Biochemist: The target is a thioesterase domain-containing protein from Pseudomonadota.

Target sequence: MLRRLNSDTVMEVLGIEFLEASGTRVVATMPVDRRHVQIMGLLHGGVSVLLAETVASTLAYLGVDRDRQTVVGLEINANHLRPVRPGARLTAEATPIHRGKTTVVAQIVISDERGRTVSVSRCTNAVRARGATDG

Starting binder: GHYDPDGRAILTTIVEVPKAETDMTEEELKAKGWREMEEFARKYNLKLDVANAEVEYADEGTFLRATARARYKAAR

Here is the predicted structure of the unmutated complex.
């Protein structure tokens, strides 16, 4: 119970919804409203990175042998290419660039409703052995 | 297509297995595809509309695919 509190809360709090999930592609959406903005009233870049990492970590998780393995985030970067105002709804798409024995690298593109690129990210997750209590 | 008429999101999950690596029947692959949907929903605390869910099977030549679709909302 305690282990779920913050991860479930953040996605629910920010309105993140998954639309597609597989080992080769994860798609999620997020509205942009007062919960998501920085002090000047535009989408906070850190919130867009949270969305990017959410879909990337899900992609990594779905591509491993979940009976024996888990994933943990190592690194994410982002280029913020277009400001976003409240009222928009964003779509994040994660696809794999690399799947190694110990690392998964995803590319994430966040776009607006018109298909314009809001940000581009790469995210690295480490693949770790899963403990017996998870299995 | 990613939302139903009452505004709930529709989740699609996809399982692909190389044909050279399996002798699964259509029924077995569809069951595997549905288990992937259930596992995802449990991990992300989603409440699925199981009664209206679908699982599709496709033979894509070099691989087999199961595609599951279900409406959902966050569980409270």
């Amino acid at each position: 119970m305690l282990r779920r509190l913050n991860s479930d809360t953040v996605m629910e709090v920010l309105g993140i919804e998954f639309l597609e999930a597989s080992g080769t592609r994860v798609v999620a959406t997020m509205p942009v409203d007062r919960r998501h903005v920085q002090i000047m009233g535009l989408l906070h870049g850190g919130v867009s990175v949270l969305l990017a990492e959410t879909v990337a970590s899900t992609l990594a998780y779905l591509g491993v042998d979940r009976d024996r393995q888990t994933v943990v985030g190592l690194e994410i970067n982002a280029n913020h290419l277009r400001p976003v105002r409240p009222g928009a709804r964003l779509t994040a798409e994660a696809t794999p660039i690399h799947r190694g024995k110990t690392t998964v690298v995803a590319q994430i593109v966040i776009s607006d409703e018109r298909g314009r690129t809001v940000s581009v990210s790469r995210c690295t997750n480490a693949v770790r052995a899963r403990g017996a209590t998870d299995g | 297509g990613h939302y139903d008429p009452d505004g709930r999101a529709i989740l699609t999950t996809i399982v692909e297995v190389p044909k050279a690596e399996t002798d699964m029947t259509e029924e077995e692959l569809k069951a595997k595809g549905w288990r992937e949907m259930e596992e995802f929903a449990r991990k992300y605390n989603l409440k699925l509309d199981v009664a209206n869910a679908e699982v599709e099977y496709a033979d894509e030549g070099t691989f087999l695919r199961a595609t599951a679709r279900a409406r959902y909302k966050a569980a409270r």

Structural biologist: All structures and binding outcomes here are computed, not measured.

Biochemist: The first design changes the binder's Y to E at position 3, L to F at 11 and A to Y at 74. Loop residue Y3 touches target L19 and hydrogen-bonds to T29, strand residue L11 meets target F18, L19 and E20, and loop residue A74 meets target E12. What happens to affinity?

Structural biologist: Predicted affinity decreases. The binder cannot be placed reliably, and no single replacement can be blamed. The starting binder remains the template, our best so far.

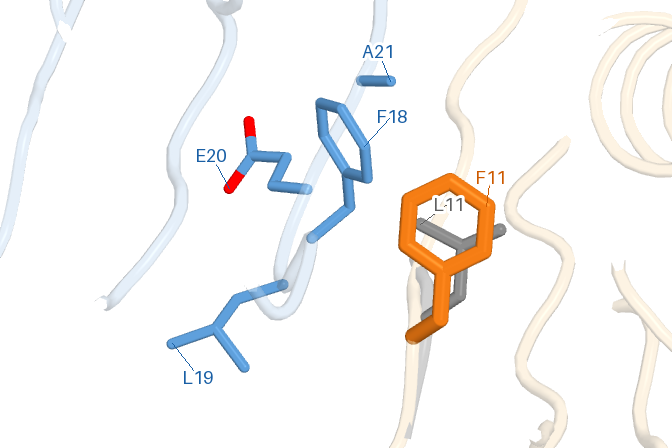
L to F at position 11 near target F18 to A21, with old side chains gray, new ones orange and target residues blue. Throughout, dashed lines are the polar contacts of just the one model drawn; some don't hold up in repeat predictions, and the text doesn't count them.

Biochemist: Next is W to L at position 34, in the binder's helix, with no lasting target contact. Tighter or looser?

Structural biologist: Looser, by prediction. Leucine makes no lasting contact either, so the interface doesn't explain it. Perhaps the large ring supports the binder's own fold.

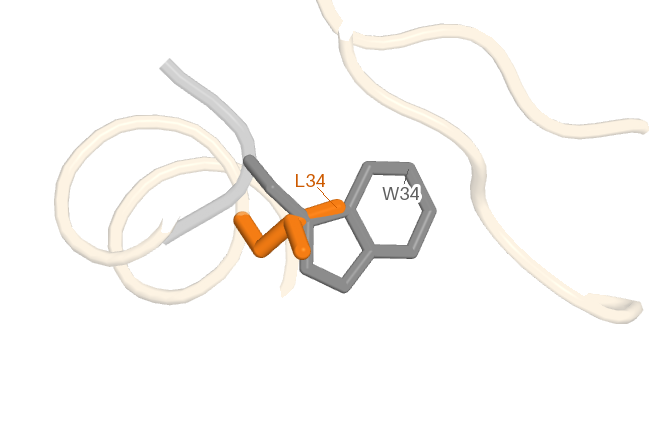
W to L at position 34, with no target residue close enough to draw.

Biochemist: Consider H to Y at position 2, E to F at 39 and Y to W at 72. Loop residue H2 touches target L19. Helix residue E39 hydrogen-bonds to target Y61 and forms a salt bridge with R66. Loop residue Y72 contacts target F18 and hydrogen-bonds to its backbone. Which binds more tightly, variant or template?

Structural biologist: The template, by a wide predicted margin. The variant's placement is uncertain. Removing the acid and the hydroxyl together may contribute.

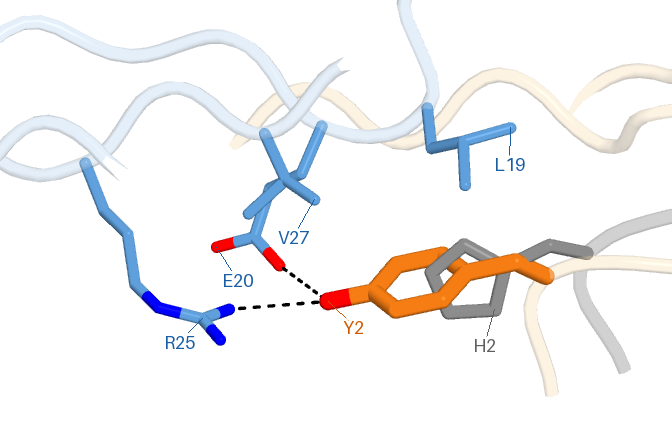
H to Y at position 2, near target L19 and E20.

Biochemist: Evaluate three helix replacements: E to Y at position 39, F to W at 40 and K to L at 43. The binder's E39 and K43 both contact target Y61, while F40 nestles among target F18, A21, T58 and L62.

Structural biologist: Predicted affinity falls sharply, and no dependable arrangement emerges. Tryptophan might crowd that largely hydrophobic patch, but its effect isn't isolated.

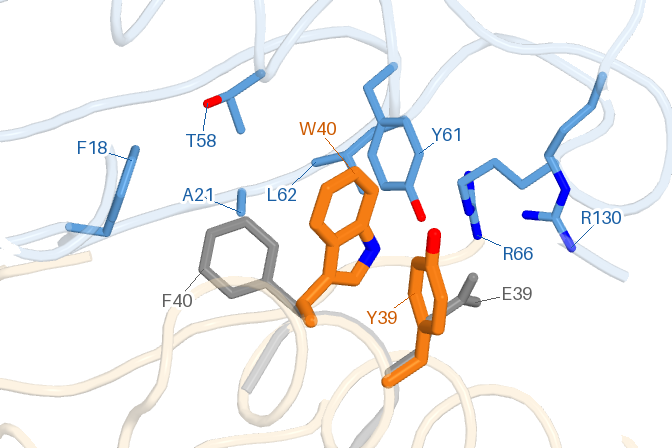
F to W at position 40 and E to Y at 39, overlaid on the template's pose near target F18, Y61 and L62.

Biochemist: Now Y to R at position 3, I to H at 14 and E to Y at 36. The binder's Y3 contacts target L19 and T29, its strand residue I14 shares backbone hydrogen bonding with target A21, and its helix residue E36 pairs with target R66. Tighter or looser?

Structural biologist: Much looser in the model, with no trustworthy placement. Losing both an aromatic ring and a charge pair could be costly.

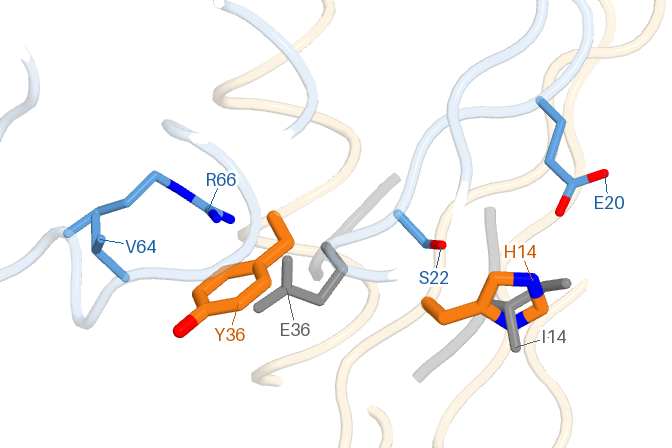
I to H at position 14 and E to Y at 36, near target E20, S22 and R66.

Biochemist: Compare the template with H to W at position 2, L to V at 11 and R to N at 76. The binder's H2 and L11 both meet target L19, and its terminal R76 grazes target E12.

Structural biologist: The template is expected to bind far more tightly. The variant's position is unresolved. Valine may lack leucine's reach, though the other replacements could also matter.

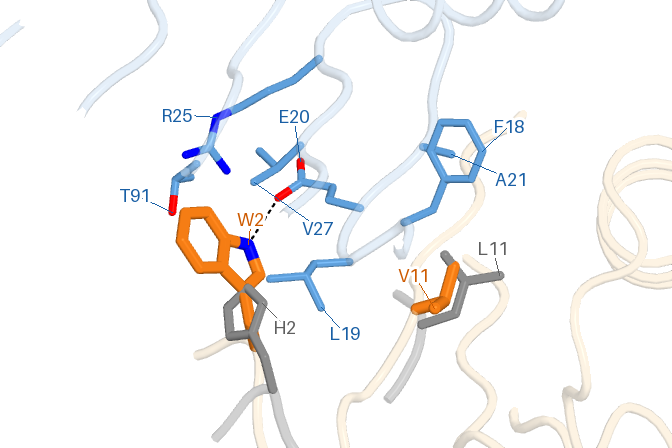
L to V at position 11 and H to W at 2, near target F18, L19 and E20.

Biochemist: What about A to F at position 9, E to K at 39 and Y to D at 44? Loop residue A9 touches target E17, and E39 pairs with target R66. Helix residue Y44 lies against target M11, F18 and T58, hydrogen-bonding to T58.

Structural biologist: Computed affinity drops steeply, leaving no credible complex. Plausibly, lysine repels the target's arginine and aspartate suits the hydrophobic patch poorly.

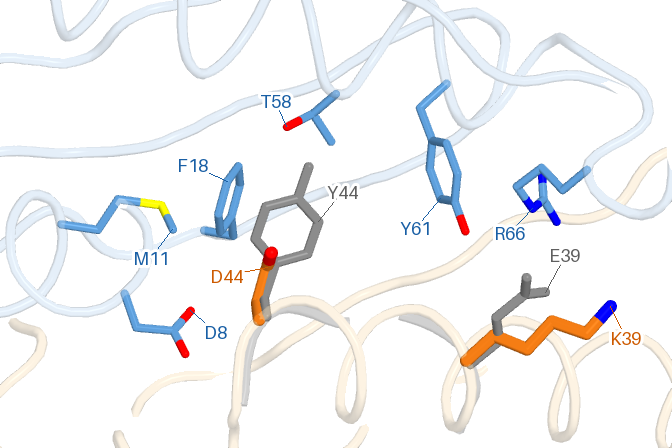
Y to D at position 44 and E to K at 39, overlaid on the template's pose near target F18, T58 and R66.

Biochemist: Take T to W at position 13, E to W at 36 and N to K at 45. Strand residue T13 brushes target A21, E36 pairs with target R66, and loop residue N45 brushes target D8. Tighter or looser?

Structural biologist: Far looser, as predicted, and the binder's location is unclear. Two bulky rings and a lost salt bridge are possible causes.

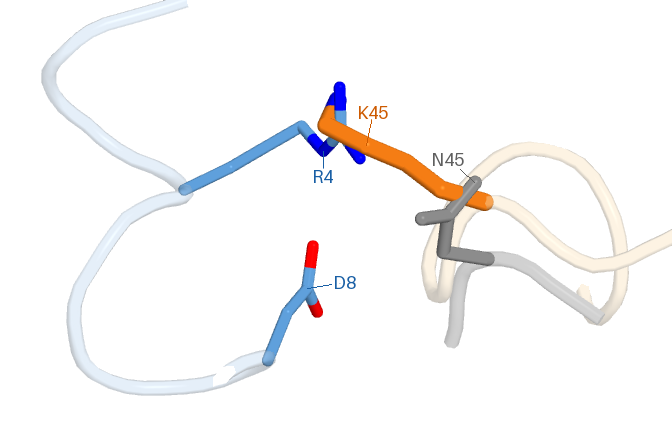
N to K at position 45, overlaid on the template's pose near target R4 and D8.

Biochemist: How does L to I at position 11 alone compare with the template? That leucine lies against target F18, L19 and E20.

Structural biologist: The template is predicted to bind more tightly, and the variant has no reliable placement. Isoleucine is equally large and hydrophobic but branches nearer the backbone, so shape probably matters.

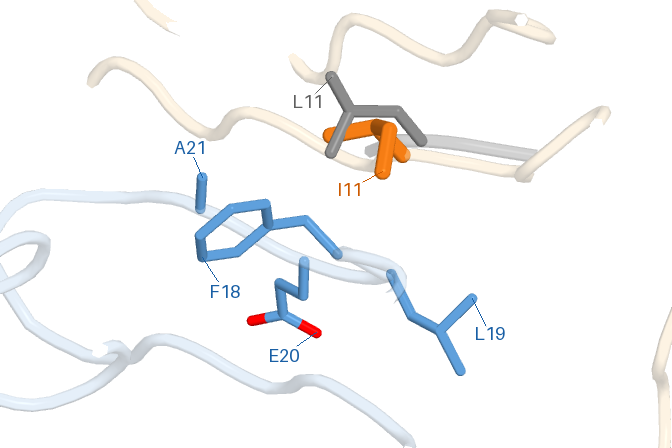
L to I at position 11, overlaid on the template's pose near target F18 to A21.

Biochemist: Evaluate E to Y at position 39 alone, where the glutamate engages target Y61 and R66.

Structural biologist: Modelled affinity decreases, and the docking becomes uncertain. Tyrosine can hydrogen-bond, but its bulk and lack of charge may suit this spot less well.

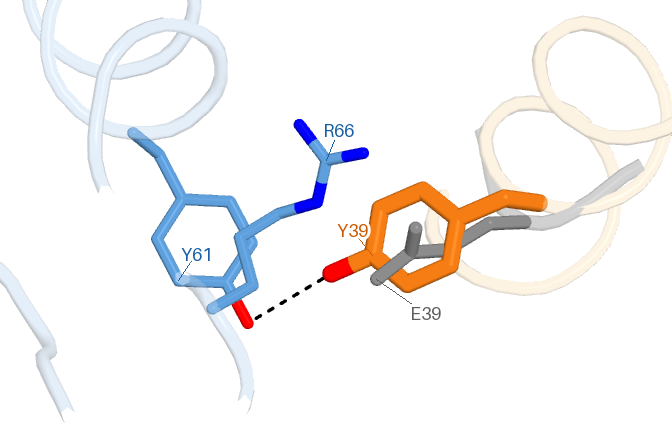
E to Y at position 39, near target Y61 and R66.

Biochemist: Next come L to M at position 11, P to D at 18 and K to L at 43. The binder's L11 meets target F18 to E20, its strand residue P18 has no persistent target contact, and its K43 touches target Y61. Tighter or looser?

Structural biologist: Much looser, the prediction says, without a settled arrangement. Flexible methionine may fit poorly, or losing proline may loosen the fold.

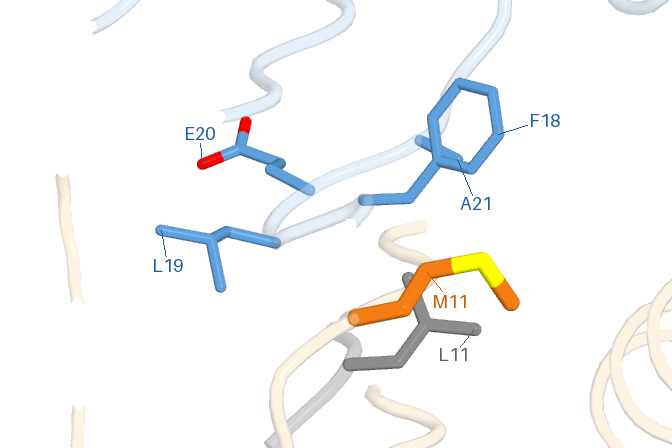
L to M at position 11, overlaid on the template's pose near target F18 to A21.

Biochemist: Compare the template with L to F at position 11, F to M at 40 and Y to F at 44. All three original residues touch target F18.

Structural biologist: The template has far stronger predicted binding, and the variant can't be positioned with confidence. Every replacement is hydrophobic, suggesting that this alone is insufficient. Shape or the Y44 hydroxyl may count.

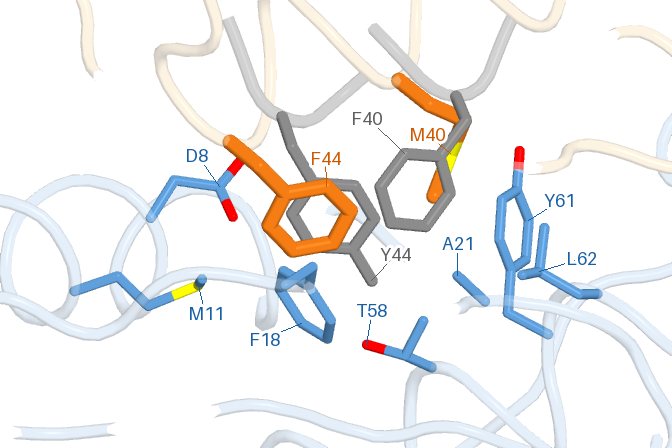
Y to F at position 44 and F to M at 40, near target M11, F18 and T58.

Biochemist: What does Y to F at position 3 do to affinity? The tyrosine rests against target L19 and hydrogen-bonds to T29.

Structural biologist: Predicted affinity plunges, with no dependable placement. Only a hydroxyl is removed, so its bond to target T29 is probably important.

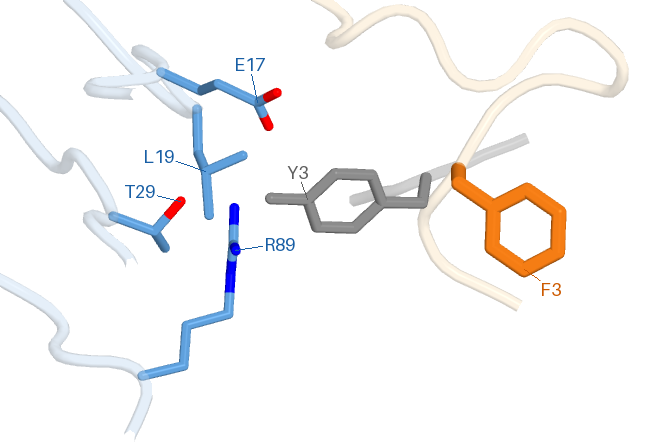
Y to F at position 3, near target L19 and T29.

Biochemist: And F to Y at position 40, where the ring sits among target F18, A21, T58 and L62? Tighter or looser?

Structural biologist: Neither, really, by prediction. But the binder docks differently, with Y40 against target N79 and L81, so this doesn't show that the original patch accepts a hydroxyl. The template stays.

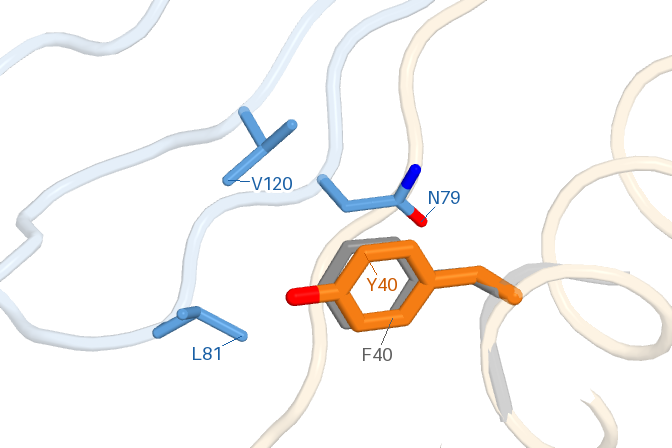
F to Y at position 40, with the old binder overlaid on the new pose near target N79 and L81.

Biochemist: Compare E to P at position 39 with the template, whose glutamate contacts target Y61 and R66.

Structural biologist: The template is expected to bind much more tightly. No convincing complex emerges for the variant. Proline lacks a backbone amide hydrogen and probably disrupts the helix.

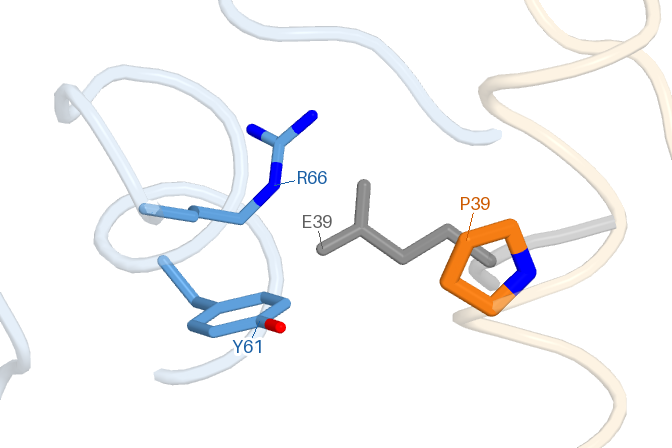
E to P at position 39, overlaid on the template's pose near target Y61 and R66.

Biochemist: Evaluate Y to E at position 72, where tyrosine touches target F18 and hydrogen-bonds to its backbone.

Structural biologist: Computed affinity decreases greatly, and placement is doubtful. Glutamate likely replaces neither the ring nor the hydroxyl, and brings negative charge near target E17.

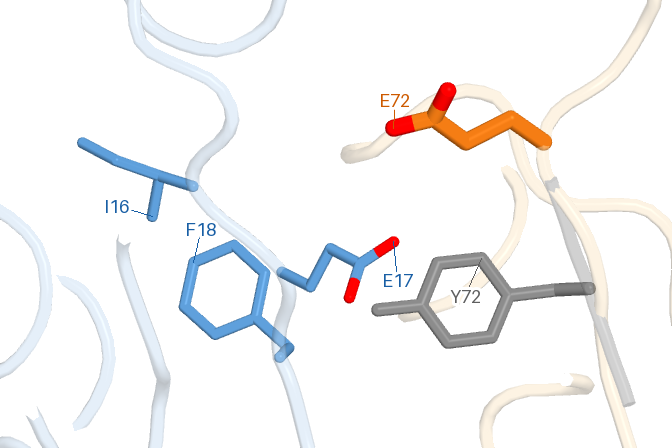
Y to E at position 72, overlaid on the template's pose near target I16, E17 and F18.

Biochemist: In the binder's strand, take I to Q at position 10, T to F at 13 and E to D at 16. I10 grazes target L19, T13 grazes target A21, and E16 has no lasting contact. Tighter or looser?

Structural biologist: Much tighter, by prediction, and this design becomes the template. F13 lies against target A21 and L62, Q10 brushes target F18 and L19, and D16 stays clear. The binder's E39 loses its salt bridge with target R66, so that pairing appears dispensable here. Added hydrophobic contact from F13 is a plausible explanation, but no variant isolates it.

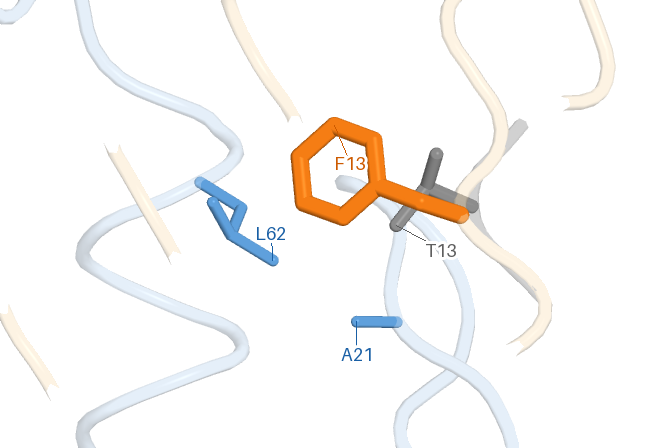
T to F at position 13, near target A21 and L62.

Biochemist: Compare that template with F to L at position 13, K to L at 43 and A to P at 51. F13 meets target A21 and L62, K43 meets target Y61, and loop residue A51 has no regular contact.

Structural biologist: Their predicted binding looks equivalent, so the template stays. L13 keeps target A21 but loses L62, L43 still meets target Y61, and P51 stays clear. Either these positions are tolerant or the effects cancel.

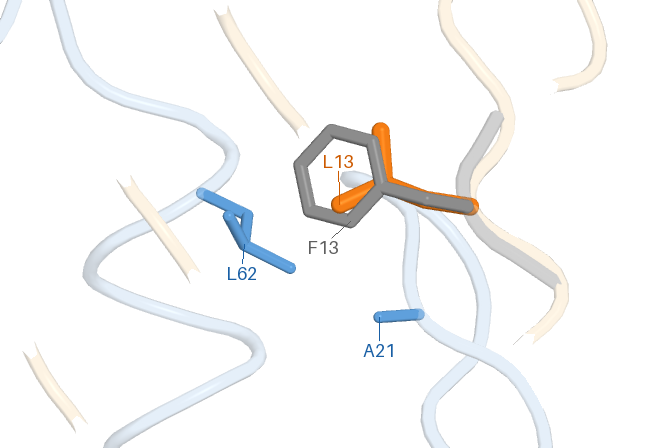
F to L at position 13, near target A21 and L62.

Biochemist: Evaluate Q to V at position 10, where glutamine lightly touches target F18 and L19.

Structural biologist: Predicted affinity increases, making this the template. V10 only skims target L19, while the binder's Y3 regains contact with that leucine. Valine favors strands and may steady this one, since its own contact explains little.

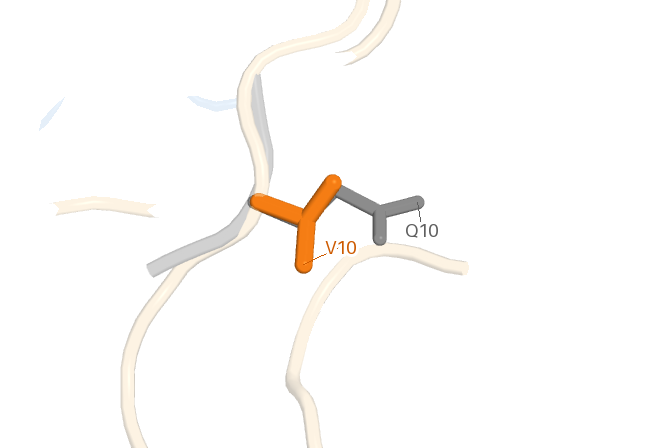
Q to V at position 10, with no target residue close enough to draw.

Biochemist: Which design is best overall?

Structural biologist: That last one, with a confidently modelled interface and far stronger predicted binding than the start. It carries I to V at position 10, T to F at 13 and E to D at 16.

Final binder: GHYDPDGRAVLTFIVDVPKAETDMTEEELKAKGWREMEEFARKYNLKLDVANAEVEYADEGTFLRATARARYKAAR

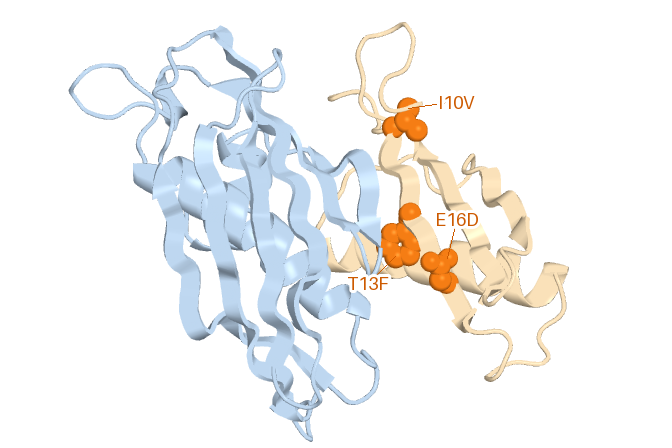
The final complex, with the target pale blue, the binder pale orange and side chains differing from the start as orange spheres.

Biochemist: What does this target want from a binder?

Structural biologist: The predictions favor a strand whose positions 12 and 14 pair through their backbones with target L19 and A21. Along it, they favor valine over glutamine at 10, leucine at 11 and probably a hydrophobic residue at 13. Tyrosines at 3 and 72 supply hydrogen bonds to target T29 and the F18 backbone.

On the helix, F40 and Y44 cover the patch around target F18 and T58, a long side chain at 43 meets target Y61, and E36 pairs with target R66. The binder's N45 and K47 add polar contacts with target E12.

The predictions argue against removing the hydroxyl at 3, isoleucine at 11, leucine at 34, tyrosine or proline at 39, and glutamate at 72. Tyrosine at 40 risks moving the binder elsewhere.